# Minibinder variants against an ArsR/SmtB family transcription factor

The target was a metalloregulator ArsR/SmtB family transcription factor from Actinomycetes.

Target sequence: MFAALAHRSRRDILRHLRSRDFVRAGDIGDALGIGPSTLSGHLRMLRAAGLVETRRRGTEIQYRLQMTVLDEAILLLHGLRPERADAATGPHPTDPRDRPARE

Starting binder sequence: SEEERIERKLRRNLRLRRHTLRALREVGPRNPEKREILEDLLDIFEENIAIYRRALRRIRAAR

Predicted starting complex, target first:
Amino acid sequence: MFAALAHRSRRDILRHLRSRDFVRAGDIGDALGIGPSTLSGHLRMLRAAGLVETRRRGTEIQYRLQMTVLDEAILLLHGLRPERADAATGPHPTDPRDRPARE
Amino acid sequence: SEEERIERKLRRNLRLRRHTLRALREVGPRNPEKREILEDLLDIFEENIAIYRRALRRIRAAR
């Protein structure tokens, strides 16, 4: 997890993906000015860490940011453990009685 | 509905931003690499929040 986030280019890739749906690898490379072989290596590391998910569309692989894994990444960087129950601490206060809509 | 889906995404990003801000406050100046990572993640969530708020305004104005 931390190693995957420790490279600026990989964080730039995640920022590019942010709220977008699935994005073609070529479009990521074009937007960020990253060559195909270097980009492929970064995307492989991000996928191995679970930070992106993939889907095949024809002959192309497309990528999307995995937001739930970012939840865990922030807890690890903070030094907190991931919660075992769902971590629905949305905009409501941290009051457990305010049951979040799971799903 | 698309509105409900965008609302869920907005809530998730607001929670992530809050956690990131708390982590940044506690990381201190002695961990610049961790701080840099957290700041870049914060930018993602803030950009998403702005996008989702704008999208919700458009959907609600069209109804």

All structures and binding outcomes described here came from computational prediction, and none was measured.

## The two binder helices

Binder mutation L16->I raised predicted affinity greatly, and this mutant became the working design. In helix 1, leucine had rested against target D71 and I74, whereas isoleucine touched only D71. Binder H19 gained contact with target L75, and binder L41 with target L5 and L70, while binder E36 lost its packing against target R11. The β-branched side chain may have let both helices settle better onto these hydrophobic residues.

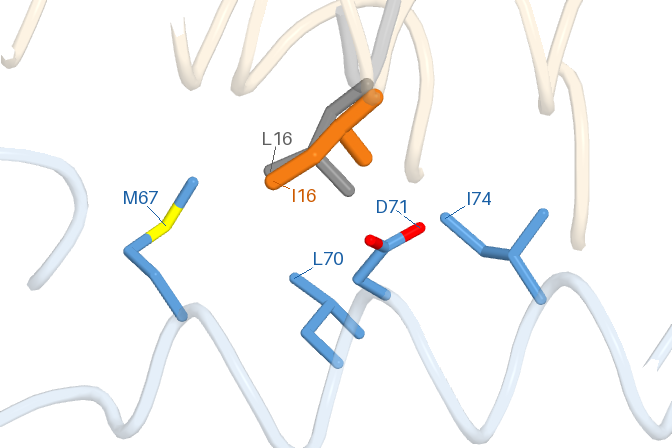
L16->I beside target M67, L70, D71 and I74, with the old side chain gray, the new one orange and target residues blue. The close-ups each come from a single predicted structure, whose polar contacts are dashed; the description keeps to bonds found in a majority of the models.

With R12->S + E36->V + L41->K, predicted affinity fell sharply, and the mutant was discarded. Binder R12 had grazed target M67, E36 had formed a salt bridge with target R11, and L41 had sat against target L5, L70 and I74. No reliable binding pose remained. A charge in that hydrophobic patch was a plausible cause, although the mutations were not separated.

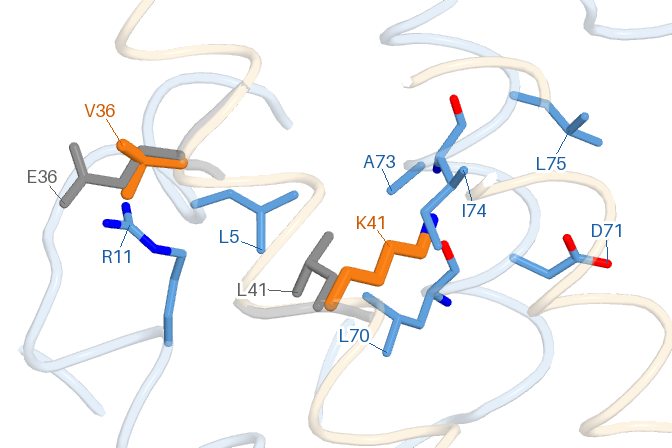
L41->K + E36->V laid onto the earlier design's pose, near target L5, R11, L70 and I74.

L38->H was predicted to be very harmful, so leucine stayed. This helix 2 residue had made only light contact with target I74 and L77, yet the mutant could not be placed with confidence. The polar imidazole may have suited these aliphatic neighbours poorly or disturbed the binder's own packing.

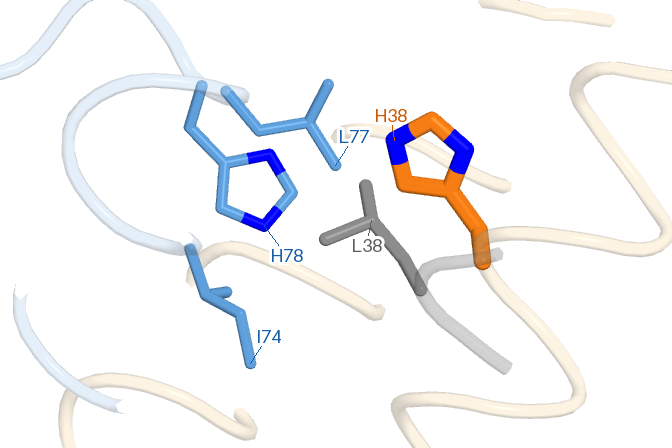
L38->H with target I74, L77 and H78.

## Helix 1 opposite target H78

A23->D caused a large fall in predicted affinity and was set aside. Alanine had lain against target H78, and with aspartate the binder had no dependable pose. The site probably offered too little room or water for a carboxylate.

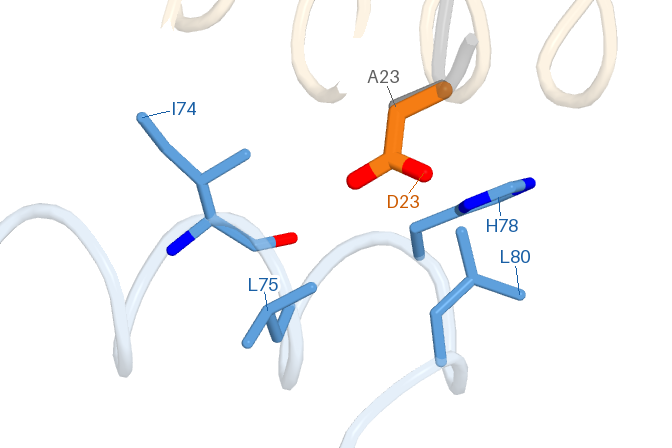
A23->D laid onto the earlier design's pose, beside target I74, L75, H78 and L80.

E26->D improved the modelled interface and was carried forward. Both acids hydrogen-bonded to target H78 and packed against it, so the contacts did not explain the gain. The shorter aspartate may have held the same interaction at a lower cost in flexibility.

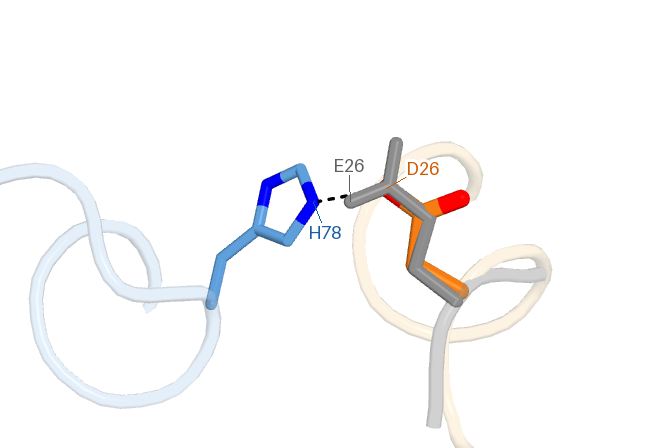
E26->D beside target H78.

## Helix 2 and the connecting loop

On mutation L41->I, the modelled interface deteriorated severely, and leucine was retained. Isoleucine still met target L70 and I74 but no longer reached target L5. Target I74 also lost contact with binder F45 and gained it with binder T20. Because the two side chains are isomers, shape appeared to matter here beyond hydrophobicity.

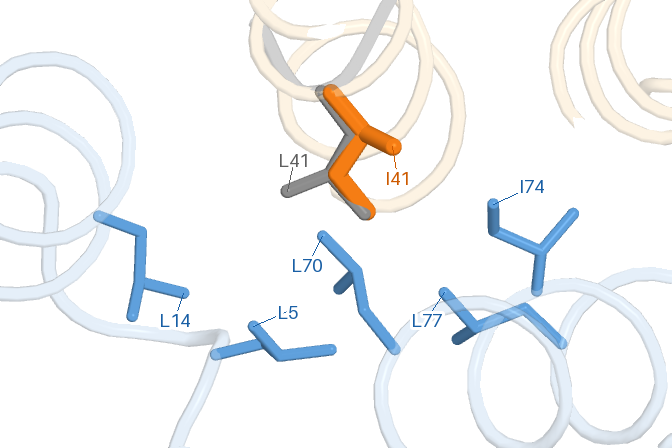
L41->I among target L5, L14, L70, I74 and L77.

R30->I + K34->A + D43->P raised predicted affinity, and all three entered the working design. In the binder loop, R30 had lacked a stable partner, whereas I30 lay against target P82. A34 only brushed target L77, giving up the packing and backbone hydrogen bond that lysine had made there. P43 replaced a salt bridge to target R15 with packing.

Elsewhere, binder V27 gained contact with target H78, L80 and R81, and binder E47 stopped packing against target R15. The added nonpolar contact around the loop may have outweighed the lost polar bonds and proline's usual cost in a helix, but no single mutation could be credited.

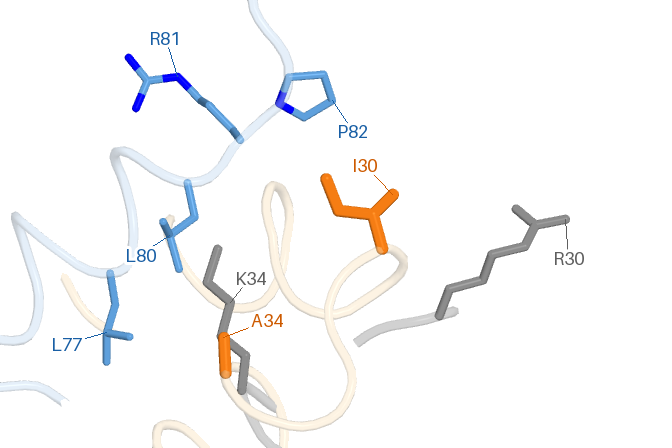
R30->I + K34->A near target L77, L80, R81 and P82, with the old binder laid onto the new pose.

## Along the target-facing sides of both helices

H19->K left predicted affinity essentially unchanged and was not adopted. Histidine had hydrogen-bonded to target D71 and touched target L75, while lysine formed only a salt bridge with D71. Binder I44 and E47 gained packing against target L70 and R15, respectively, and binder I16 lost target M67. These exchanges apparently cancelled out.

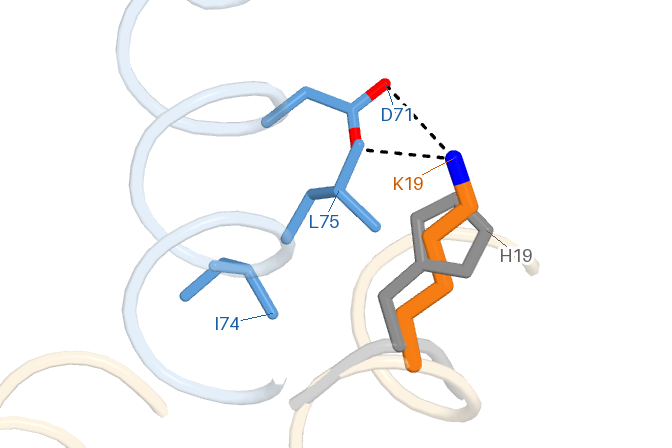
H19->K with target D71, I74 and L75.

I44->R lowered predicted affinity steeply, and isoleucine was kept. It had nestled against target L14, R15 and R18. Arginine hydrogen-bonded to the backbone of target R15 and still touched both target arginines, but lost L14. Binder D40 also lost its salt bridge to target R8, and binder L41 and P43 parted from target L5 and R15, respectively. A long cation beside two arginines probably unsettled helix 2.

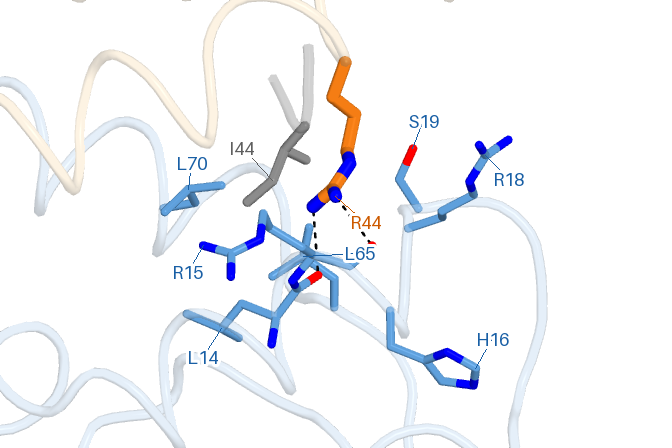
I44->R near target L14, R15, R18 and L70.

R22->E was predicted to be harmless but offered no gain, so arginine remained. Both side chains only skimmed target H78. Tolerance of a charge reversal suggested that this helix 1 position contributed little.

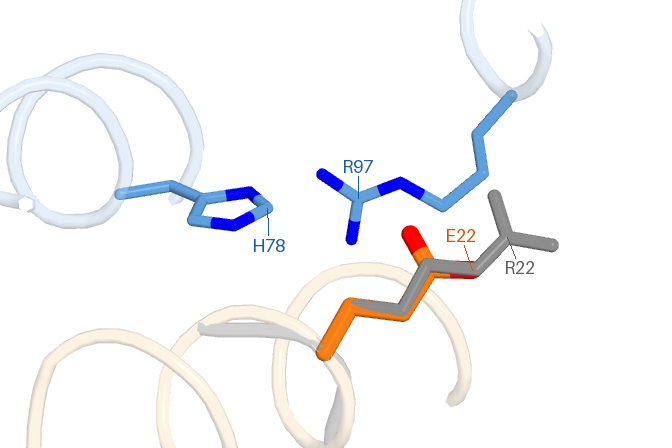
R22->E with target H78 and R97.

E36->K + I44->T + F45->R was predicted to be highly harmful and was dropped. Binder E36 had formed salt bridges with target R8 and R11, I44 had contacted target L14, R15 and R18, and F45 had covered target M67, L70 and I74. The mutant yielded no trustworthy complex. Charge repulsion and lost hydrophobic packing were both plausible, but their shares were unresolved.

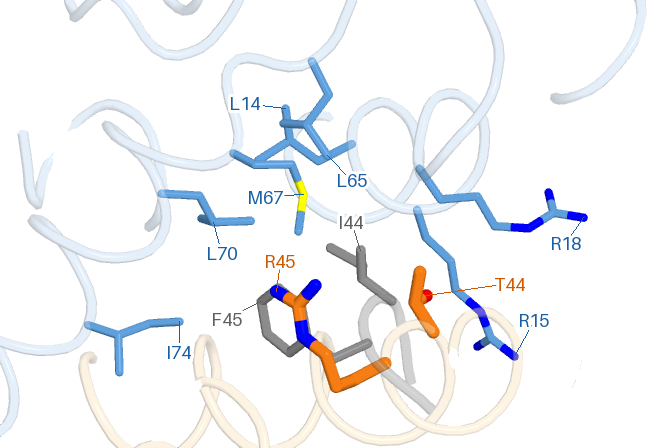
I44->T + F45->R laid onto the earlier design's pose, near target L14, R15, R18, M67, L70 and I74.

After E47->I, predicted affinity held about level, and the working design was unchanged. Glutamate's salt bridges to target R15 and R18 gave way to packing against R18. Binder D40 gained a salt bridge and a backbone hydrogen bond with target R15, which may have compensated.

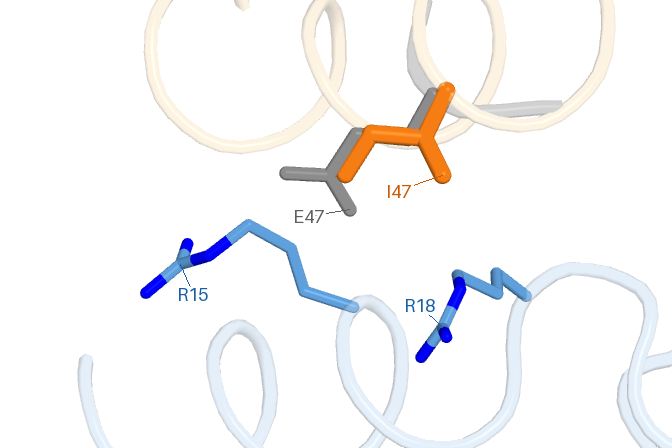
E47->I beside target R15 and R18.

N48->W made the modelled interface deteriorate greatly and was rejected. Like asparagine, tryptophan touched target R18 and S19 and hydrogen-bonded to S19, but it lacked the bond to that residue's backbone. Binder I16, L41 and P43 lost contact with target M67, L5 and R15, respectively. The bulky indole may have shifted the whole binder.

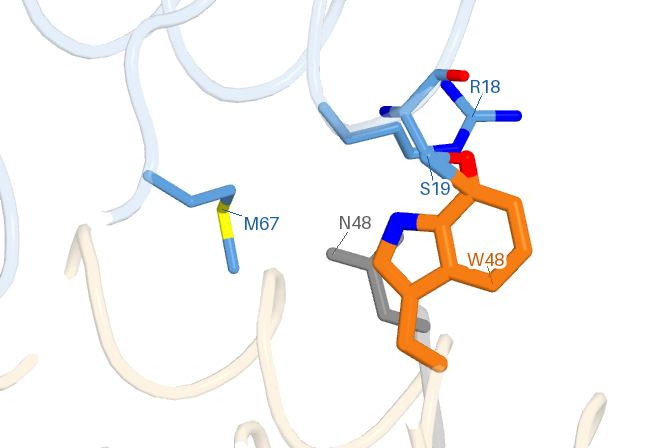
N48->W with target R18, S19 and M67.

For I30->T + I44->V + F45->H, predicted affinity fell far below that of the working design, which was retained. Binder T30 preserved the contact with target P82, while V44 lost target L14 and picked up target M67 and L70. Binder H45 kept target M67 but traded packing against target L70 and I74 for a hydrogen bond to target D71. Poorer hydrophobic coverage was a likely cause, though no mutation was tested alone.

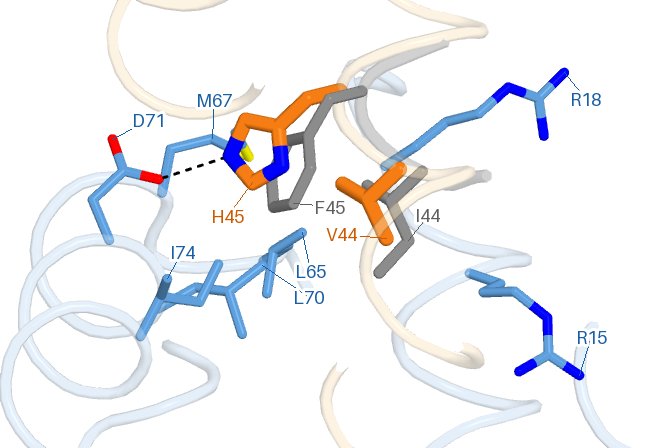
I44->V + F45->H near target R15, R18, M67, L70, D71 and I74.

R22->K made no appreciable difference to predicted affinity and was not kept. Lysine, like arginine and glutamate, made only marginal contact with target H78, consistent with a peripheral position.

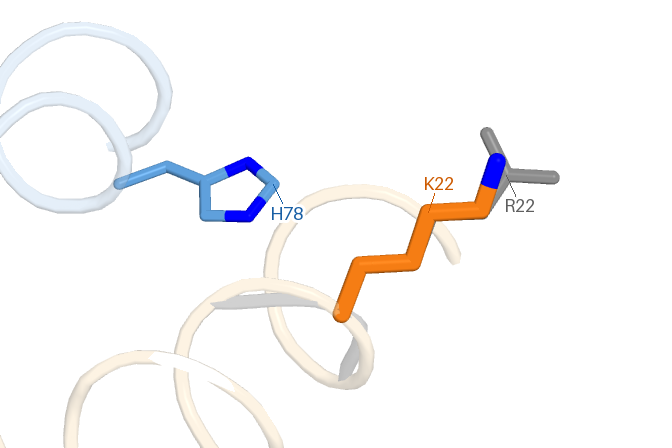
R22->K beside target H78.

R22->L + V27->F + I30->W lowered predicted affinity and was not carried forward. Binder L22 still grazed target H78, and W30 still met target P82. Binder F27 kept target L80 and R81 and added L77 and P82, but lost valine's contact with target H78. The aromatic rings may have crowded this end of the interface, although their separate effects were unknown.

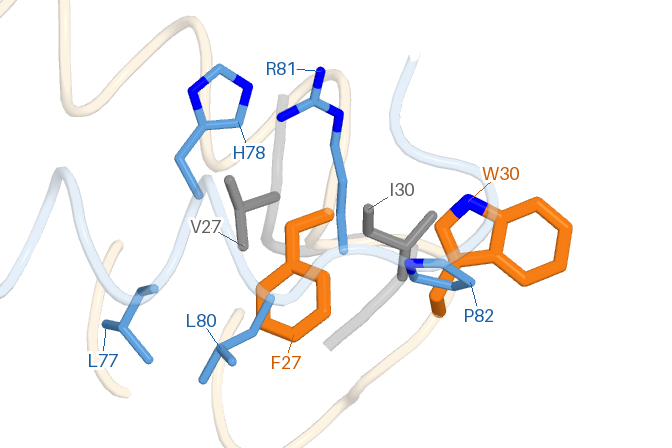
V27->F + I30->W with target L77, H78, L80, R81 and P82.

## Around target L5 and L70

N13->Y + I37->L + L41->E produced a steep fall in predicted affinity and was discarded. Binder N13 had lightly touched target M67, I37 had lain against target L5 and R11, and L41 against target L5, L70 and I74. The mutant's placement was too uncertain to assign new contacts. Burying a charge at binder position 41 may have been costly, but the other mutations could also have contributed.

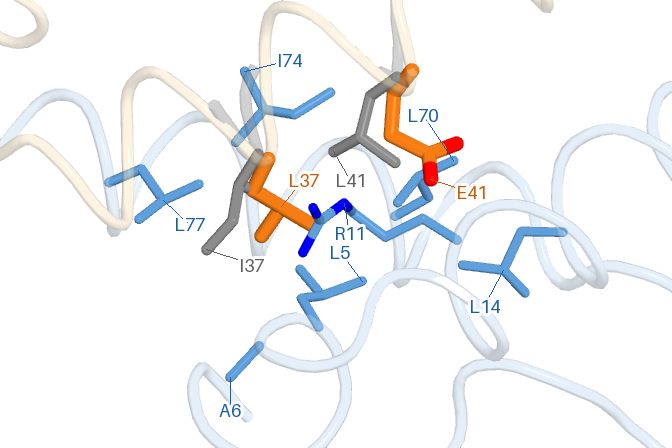
I37->L + L41->E laid onto the earlier design's pose, near target L5, R11, L70 and I74.

L41->F was predicted to be harmful, so leucine stayed. Phenylalanine kept target L5, L70 and I74 and also reached target R11 and L14, while binder I16 lost target M67. Wider contact did not help, perhaps because the ring was too large to leave the rest of the interface in place.

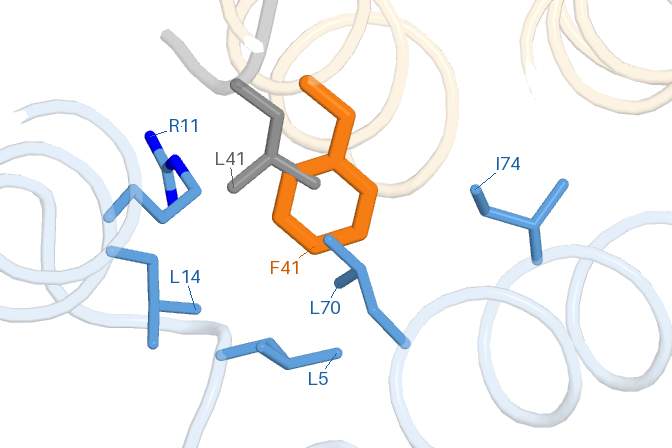
L41->F among target L5, R11, L14, L70 and I74.

## The target loop at R18 and S19

With I51->E, predicted affinity stayed about the same, and isoleucine was retained. It had only brushed target R18 and S19, whereas glutamate formed a salt bridge with the former and a hydrogen bond with the latter. Competition from water may have limited the value of these bonds.

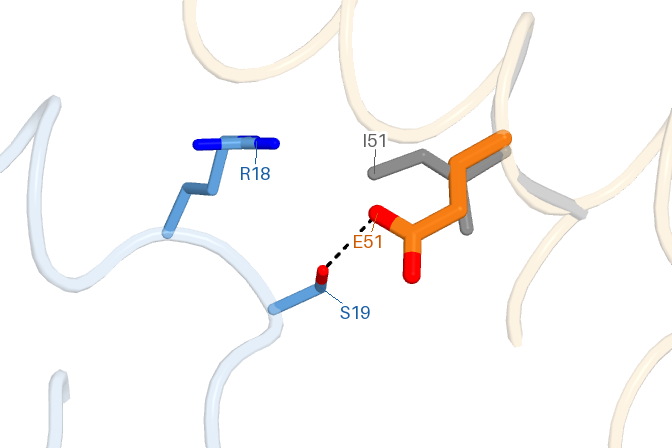
I51->E beside target R18 and S19.

## The whole interface

The best design carried L16->I + E26->D + R30->I + K34->A + D43->P. Its predicted affinity was far above that of the starting design, and its interface was modelled with confidence.

Best binder sequence: SEEERIERKLRRNLRIRRHTLRALRDVGPINPEAREILEDLLPIFEENIAIYRRALRRIRAAR

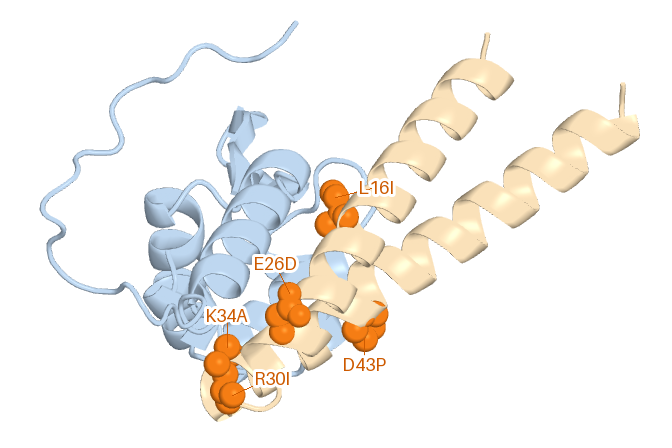
The final complex, with the target pale blue, the binder pale orange and side chains that differ from the start as orange spheres.

The predictions favored a hydrophobic face on binder helix 2, with L38, L41, I44 and F45 against target L5, L14, M67, L70, I74 and L77. Leucine outperformed both isoleucine and phenylalanine at position 41. Beside this face, the best model paired binder E36 and D40 with target R8 and R11, and the compact binder N48 bonded to the backbone of target S19.

On helix 1, the predictions favored isoleucine at 16, near target M67 and D71, with a small alanine at 23 and aspartate at 26 against target H78. Aliphatic binder V27 and I30 covered target L80 to P82, although I30 was introduced only together with A34 and P43. Binder positions 19, 22, 47 and 51 tolerated the single mutations tried, without gain. The predictions argued against polar or charged residues on the hydrophobic face, aspartate at 23, tryptophan at 48 and, less certainly, aromatic residues at 27 and 30.